Reshaping a nanobody against a Paraprevotella DUF2693 protein

A lone tryptophan, set on a strand among hydrophobic loop residues and glutamates, marks the site this nanobody faces on a DUF2693 domain-containing protein from Paraprevotella. Every structure and binding effect below comes from calculation, not experiment.

Target sequence, possibly one domain of the protein: MKLKADLKVKIVEFYFKKTDGTLRQAFGTLKEGLIGETKGTGRKPNKNLQVYWDTEKEEYRCFKKCNLVRFSK

Starting nanobody: QVQLQESGGGLVQAGGSLRLSCAASGSIIRINYMGWYRQAPGKQRELVAVILKPGIDYADSVKGRFTISRDNAKNTVYLQMDSLRPEDTAVYYCNALIRNGGLGRYWGQGTQVTVSS

Predicted structure:
Amino acid sequence: MKLKADLKVKIVEFYFKKTDGTLRQAFGTLKEGLIGETKGTGRKPNKNLQVYWDTEKEEYRCFKKCNLVRFSK
Amino acid sequence: QVQLQESGGGLVQAGGSLRLSCAASGSIIRINYMGWYRQAPGKQRELVAVILKPGIDYADSVKGRFTISRDNAKNTVYLQMDSLRPEDTAVYYCNALIRNGGLGRYWGQGTQVTVSS
Repeated sequence: MKLKADLKVKIVEFYFKKTDGTLRQAFGTLKEGLIGETKGTGRKPNKNLQVYWDTEKEEYRCFKKCNLVRFSK
Repeated sequence: QVQLQESGGGLVQAGGSLRLSCAASGSIIRINYMGWYRQAPGKQRELVAVILKPGIDYADSVKGRFTISRDNAKNTVYLQMDSLRPEDTAVYYCNALIRNGGLGRYWGQGTQVTVSS
């Protein structure tokens, strides 16, 4: 099951490797009922990046999909 | 150390109301979100309601009947349950994402809600 599908329906705990080699634990979501409808921001779609609302940082963030280590159901 | 403690469960007739509370205690820097889950016998635990900075979300089955709210000064989340139905019978669990040095997900022990017909 892919991370994006879970992000669209709930808050997900997941881990990815940052560019400096360290591991980031994140709790994020893309559920529209929870974060509202995403307005166009001018950012181009990038299939290699996973965008999410970061509940700790309280902002949208992204990471390279290939750097995903694991996620919790 | 952080702990979540639920209270307010009990037995109520259909159509009645209950208010659940969940207080977070211990060394707490901030609470990113709080929410309620429930588990009926023989069923999977399901989300009931969650409150975080951008908004509130409810399970479809409780919309319009349940209201989640939060008192940030007391690190407490509430679930006002109105128009209760026998199908709402379950153990209700508090859940929260809390910064206490590191960031972690915490669960309460659960409080029983029983709605009689």

Residues are numbered sequentially along each chain, not by an antibody scheme. The tryptophan is the target's W53. Each round tests swaps in the nanobody against the reference, the leading design at that point.

Round 1. D57S/L97Y changes two loops. D57 in CDR2 forms a salt bridge with target K31 and touches G33 and L34, while L97 in CDR3 rests against target F27. The pair is predicted to be damaging, and no reliable complex emerges. Losing the charge pair or crowding F27 could each be responsible.

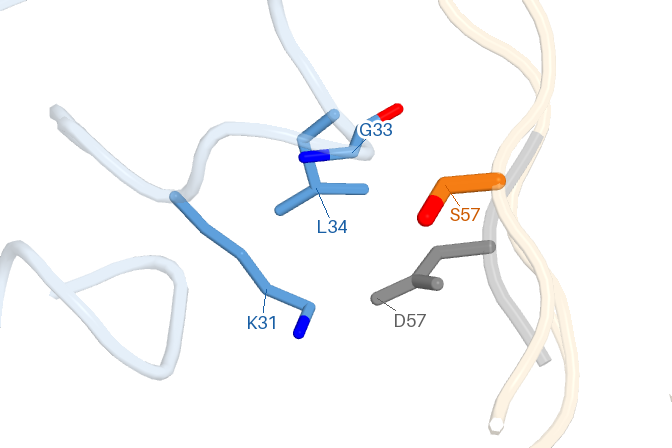
D57S near target K31, G33 and L34, with the old side chain gray, the new one orange and target residues blue. In every panel, a dashed line is a polar contact in that particular model; the text follows the consensus of the predictions, so the two can differ.

Round 2. L52I alters a CDR2 leucine that lies against target L34. The swap is predicted to be tolerated. Isoleucine keeps that contact, and binder G55 gains a backbone hydrogen bond with L34, but with no clear benefit the reference stays.

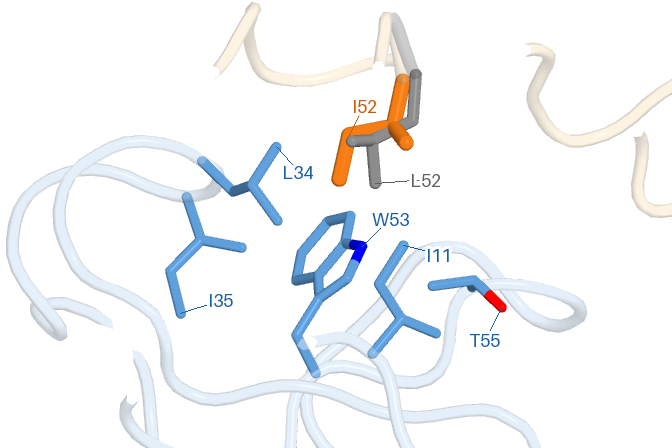
L52I beside target I11, L34, I35, W53 and T55.

Round 3. I28N/I31V/N32F reworks CDR1. Neither isoleucine has a lasting target contact, and N32 hydrogen-bonds to the backbone of target T55. The result is a predicted gain, and this becomes the reference. F32 leans against target E56, binder L52 now reaches I11, and N28 and V31 stay uninvolved. The ring may usefully cover the glutamate's nonpolar stem, though no swap can be credited alone.

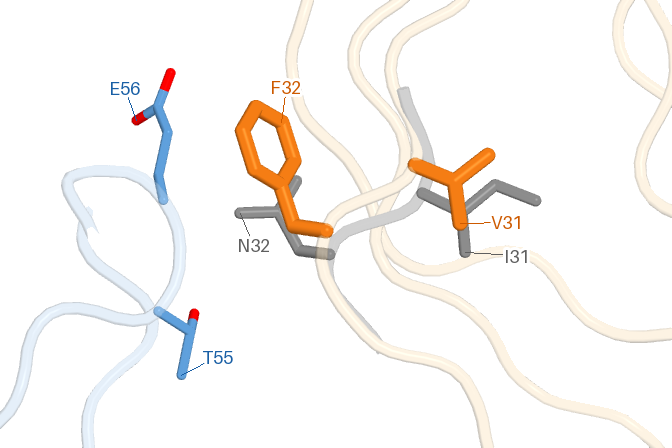
N32F and I31V near target T55 and E56.

Round 4. L103S replaces a CDR3 leucine touching target F27 and E56. The predicted effect is negative, and the complex cannot be placed with confidence. Serine is probably too small and polar to cover the aromatic ring as leucine does.

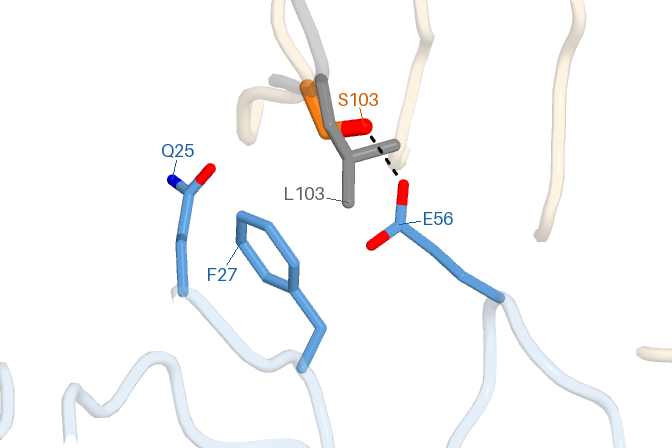
L103S with target Q25, F27 and E56.

Round 5. P54F/L103V/R105N spans CDR2 and CDR3. P54 sits against target I35 and W53, L103 against F27 and E56, and R105 touches F27 while hydrogen-bonding to the I11 backbone. The set is computed to be highly unfavorable, with no dependable binding geometry. A bulky ring at 54 and two shorter side chains around F27 are all plausible causes.

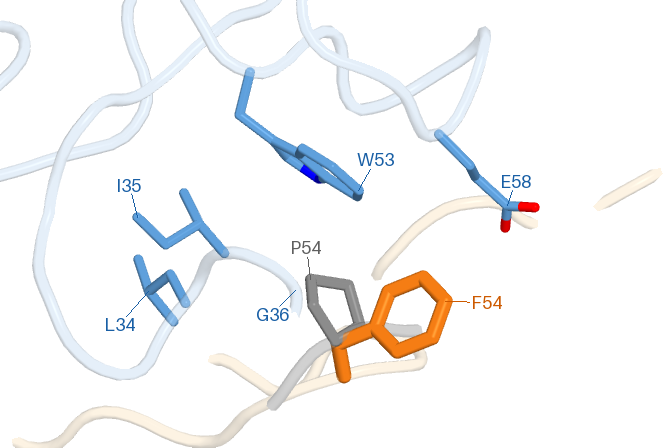
P54F beside target L34, I35, G36, W53 and E58.

Round 6. Y33G/L52I/D57N changes three contact residues. Y33 in CDR1 touches target I11 and T55, L52 touches those two and L34, and D57 pairs with K31 beside L34. A large predicted loss follows, and the binding mode is uncertain. Asparagine cannot form the salt bridge and glycine removes a ring, but their effects cannot be separated.

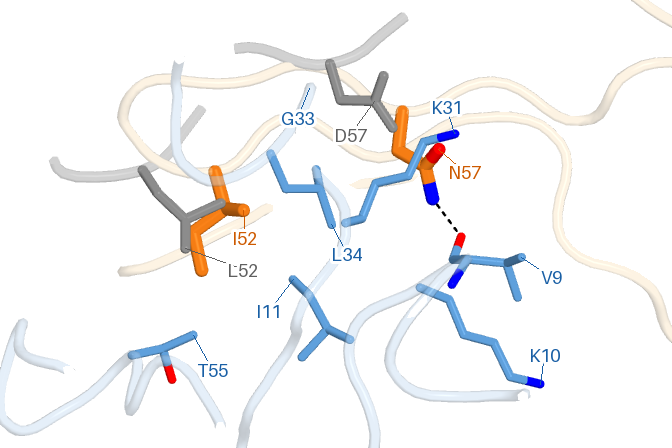
D57N and L52I near target I11, K31, G33, L34 and T55.

Round 7. G55S adds a side chain to a CDR2 glycine that only grazes target L34. It is predicted to be harmless. Serine hydrogen-bonds to the backbone of target G33 and L34, and binder D57 reaches that glycine, while L52 loses I11. These shifts may cancel, and the swap is not kept.

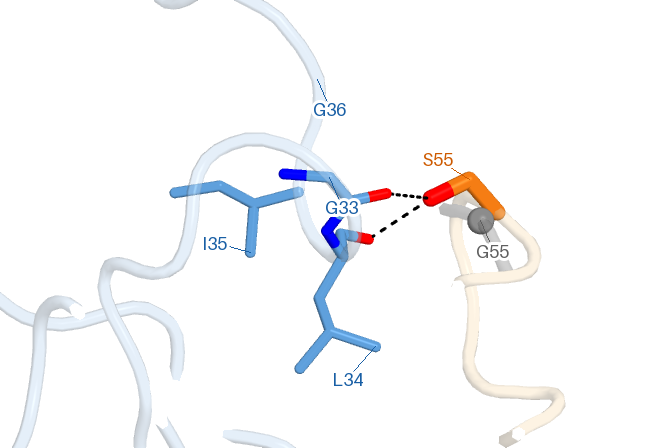
G55S along target G33, L34, I35 and G36.

Round 8. Y33G/P54L/R105D touches all three CDRs. Y33 meets target I11 and T55, P54 meets I35 and W53, and R105 meets F27 and the I11 backbone. The combination is predicted to be very harmful and yields no trustworthy complex. Short, acidic aspartate is unlikely to match arginine's reach, although the other swaps may share the blame.

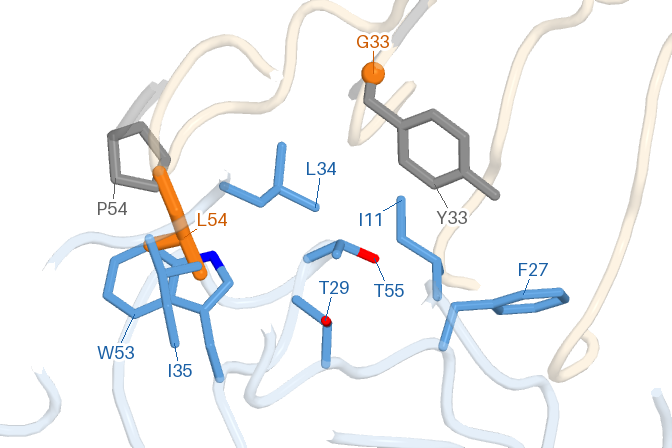
P54L and Y33G, overlaid on the reference's pose, near target I11, F27, L34, I35, W53 and T55.

Round 9. F32S/R99V replaces two partners of target E56: F32 lies against it, and R99 in CDR3 forms a salt bridge with it. This is computed to be unfavorable, leaving the nanobody's placement unclear. The glutamate would lose both cover and a countercharge, and either could matter.

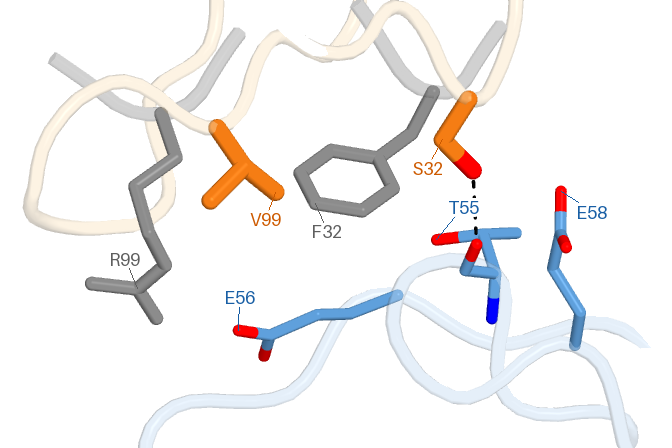
F32S and R99V near target T55, E56 and E58.

Round 10. L97F changes only the leucine resting on target F27. The outcome is a predicted loss, with no convincing bound arrangement. Since tyrosine here also belonged to a losing variant, the space may suit an aliphatic side chain better than a rigid ring.

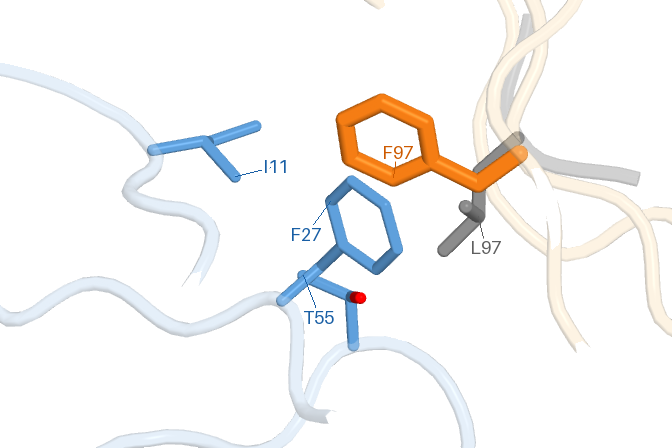
L97F with target I11, F27 and T55.

Round 11. L52I returns, now with the altered CDR1, where L52 touches target I11, L34 and T55. It is predicted to be advantageous and joins the reference. Isoleucine retains only L34, so the contacts do not explain the gain. The contrast with round 2 suggests that a swap's value depends on its neighbors.

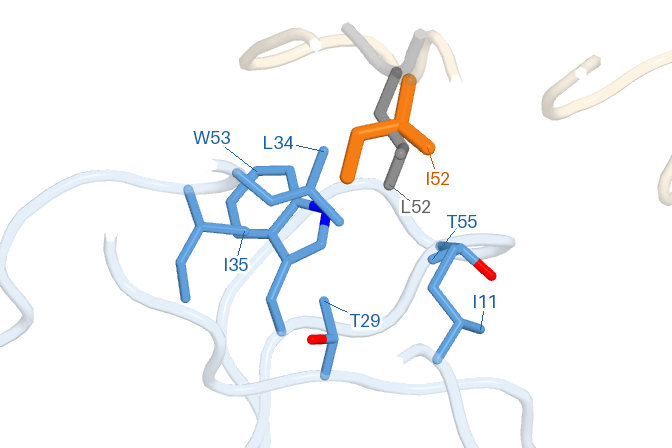
L52I among target I11, T29, L34, I35, W53 and T55.

Round 12. R30E/R99K alters two arginines. R30 in CDR1, initially paired with target E58, now just brushes it, while R99 bridges to E56. The pair is predicted to be tolerated and is not carried forward. E30 makes no persistent contact, and K99 preserves the salt bridge, suggesting that either positive side chain serves at 99.

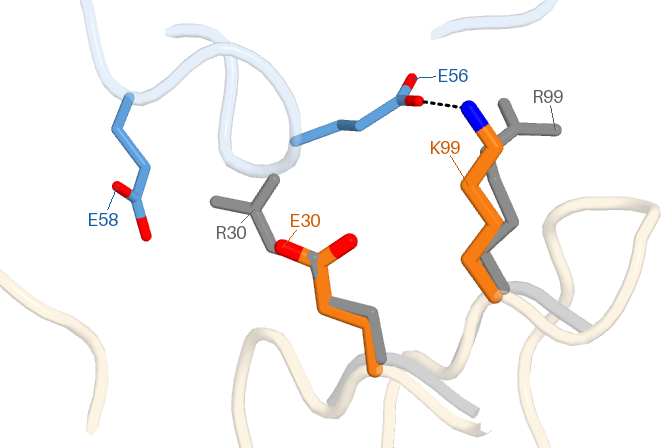
R99K and R30E with target E56 and E58.

Round 13. L103S is tried on the current reference, where L103 touches target F27 and E56 and makes a backbone hydrogen bond to Q25. The swap is predicted to be harmful. Serine still meets F27 and hydrogen-bonds to E56, and binder F32 gains T55. However, the Q25 bond disappears, as do the binder's Y33 contact with T55, V50 contact with L34 and R105 bond to I11. Leucine's bulk may help seat the wider interface.

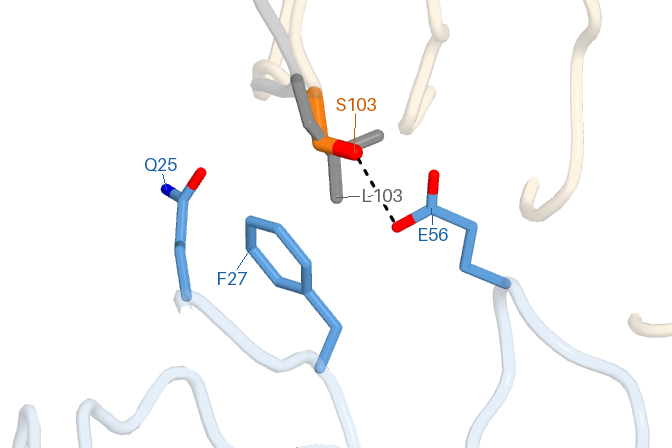
L103S beside target Q25, F27 and E56.

Round 14. Y33G/P54S shrinks the tyrosine touching target I11 and T55 and replaces the proline against I35 and W53. The predicted effect is positive, and both swaps enter the reference. Binder G33 has no stable contact, but L97 now reaches I11. S54 lies against W53 and hydrogen-bonds to both it and the L34 backbone. Binder I56 gains a backbone bond with target G33, while binder G55 loses its bond with L34. Serine's hydrogen bonding, which proline cannot match, is a likely contributor, though neither swap is tested alone. The result also shows that Y33G need not spoil a design, despite rounds 6 and 8.

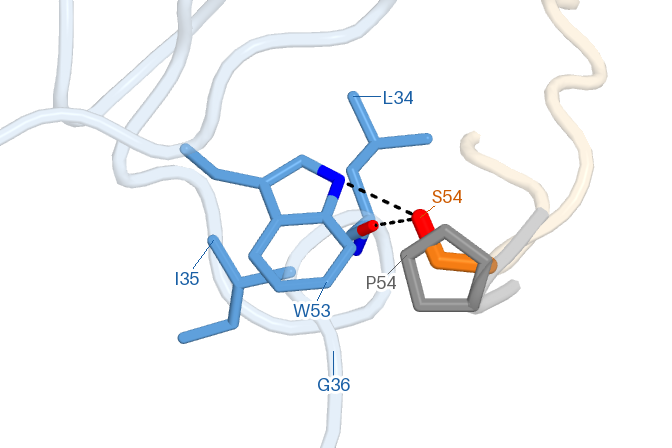
P54S with target L34, I35, G36 and W53.

Round 15. S54L/D57N/R105N replaces three polar contacts: S54 with target L34 and W53, D57 with K31, and R105 with the I11 backbone. The set is predicted to be severely damaging, and no credible complex forms. Disturbing all three links at once probably leaves too little to orient the nanobody.

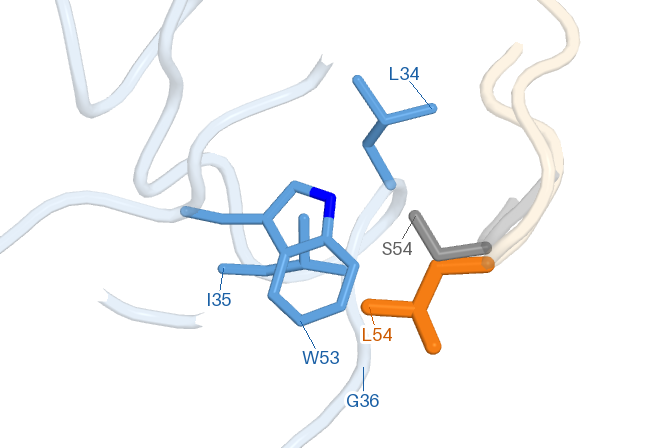
S54L near target L34, I35, G36 and W53.

Round 16. F32N/V50I/G55Y changes F32, which covers target E56, V50 in CDR2, which touches L34, and G55, which skims target G33 and L34. The predicted loss is large, with no well-defined placement. Tyrosine may crowd a spot that accepted serine, but the lost ring at 32 and added bulk at 50 are also candidates.

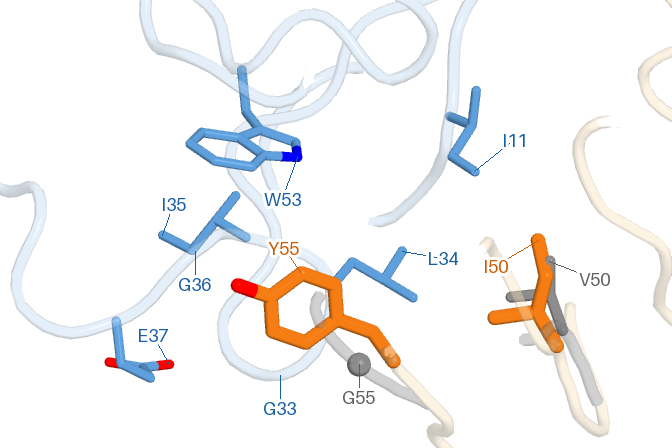
G55Y and V50I near target I11, G33, L34, I35 and W53.

Round 17. S54L alone replaces the serine bonded to target W53 and the L34 backbone. It is computed to be unfavorable. Leucine touches I35 and W53, much as proline did, but both hydrogen bonds vanish, along with binder I56's backbone bond to target G33. Despite its hydrophobic neighbors, this position seems to favor a small polar group.

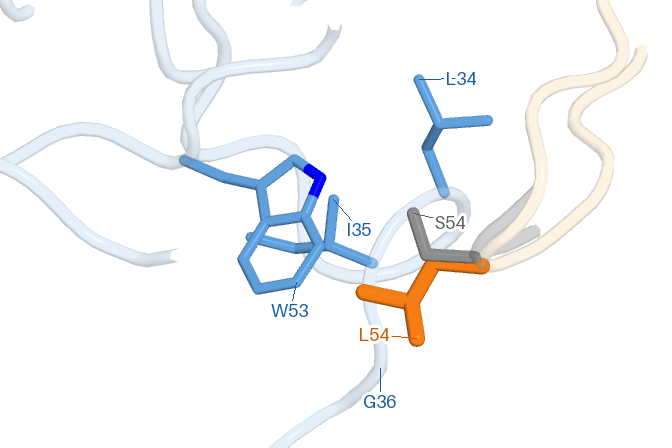
S54L beside target L34, I35, G36 and W53.

Round 18. D57E lengthens the aspartate that touches target L34 and forms a salt bridge with K31. The predicted effect is negative. Glutamate touches K31, L34 and target G33 and hydrogen-bonds to that glycine's backbone, but the salt bridge is gone. The extra methylene probably carries the charge out of position.

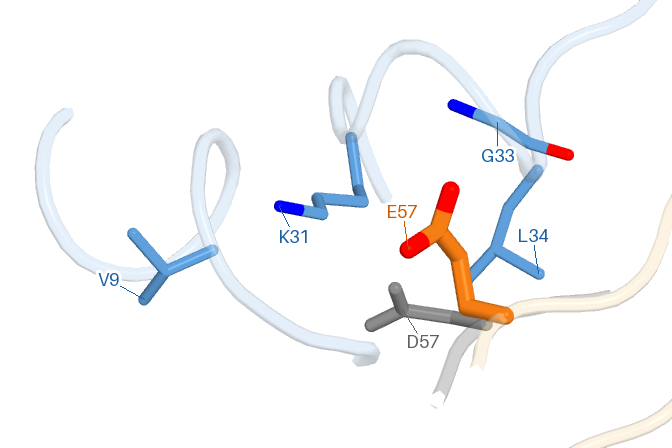
D57E with target V9, K31, G33 and L34.

The best design is the reference from round 14, carrying I28N/I31V/N32F/Y33G/L52I/P54S. It shows a large predicted gain over the start, with moderate confidence in the modelled interface.

Final nanobody: QVQLQESGGGLVQAGGSLRLSCAASGSNIRVFGMGWYRQAPGKQRELVAVIIKSGIDYADSVKGRFTISRDNAKNTVYLQMDSLRPEDTAVYYCNALIRNGGLGRYWGQGTQVTVSS

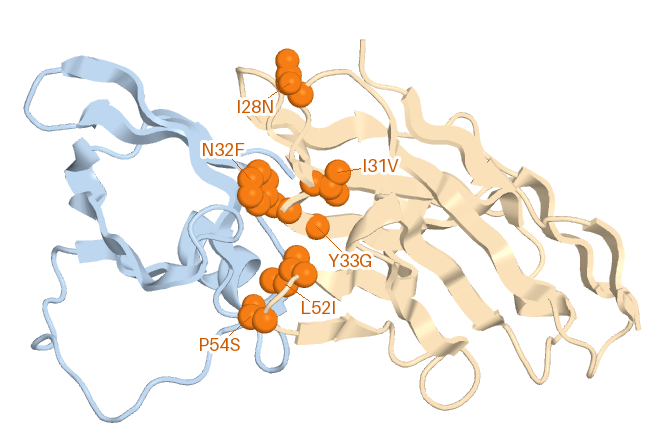
The final complex, with the target pale blue, the nanobody pale orange and side chains that differ from the start as orange spheres.

Against this target, the predictions favor a CDR2 that follows the loop around target L34. That means aliphatic V50 and I52 against L34, small polar S54 bonding to its backbone and to W53, and the backbone of binder I56 pairing with target G33. The binder's D57 appears to need both its charge and its short length to meet K31.

Around target F27, they favor leucines at binder positions 97 and 103, with R105 reaching the I11 backbone. Target E56 is served by binder F32 and by arginine or lysine at 99, while binder K53, never varied, pairs with E58. They disfavor a ring at 97, serine at 103, leucine at 54 and glutamate at 57. Rings at 54 or 55 and replacements of R105 also look risky, though these appear only alongside other swaps.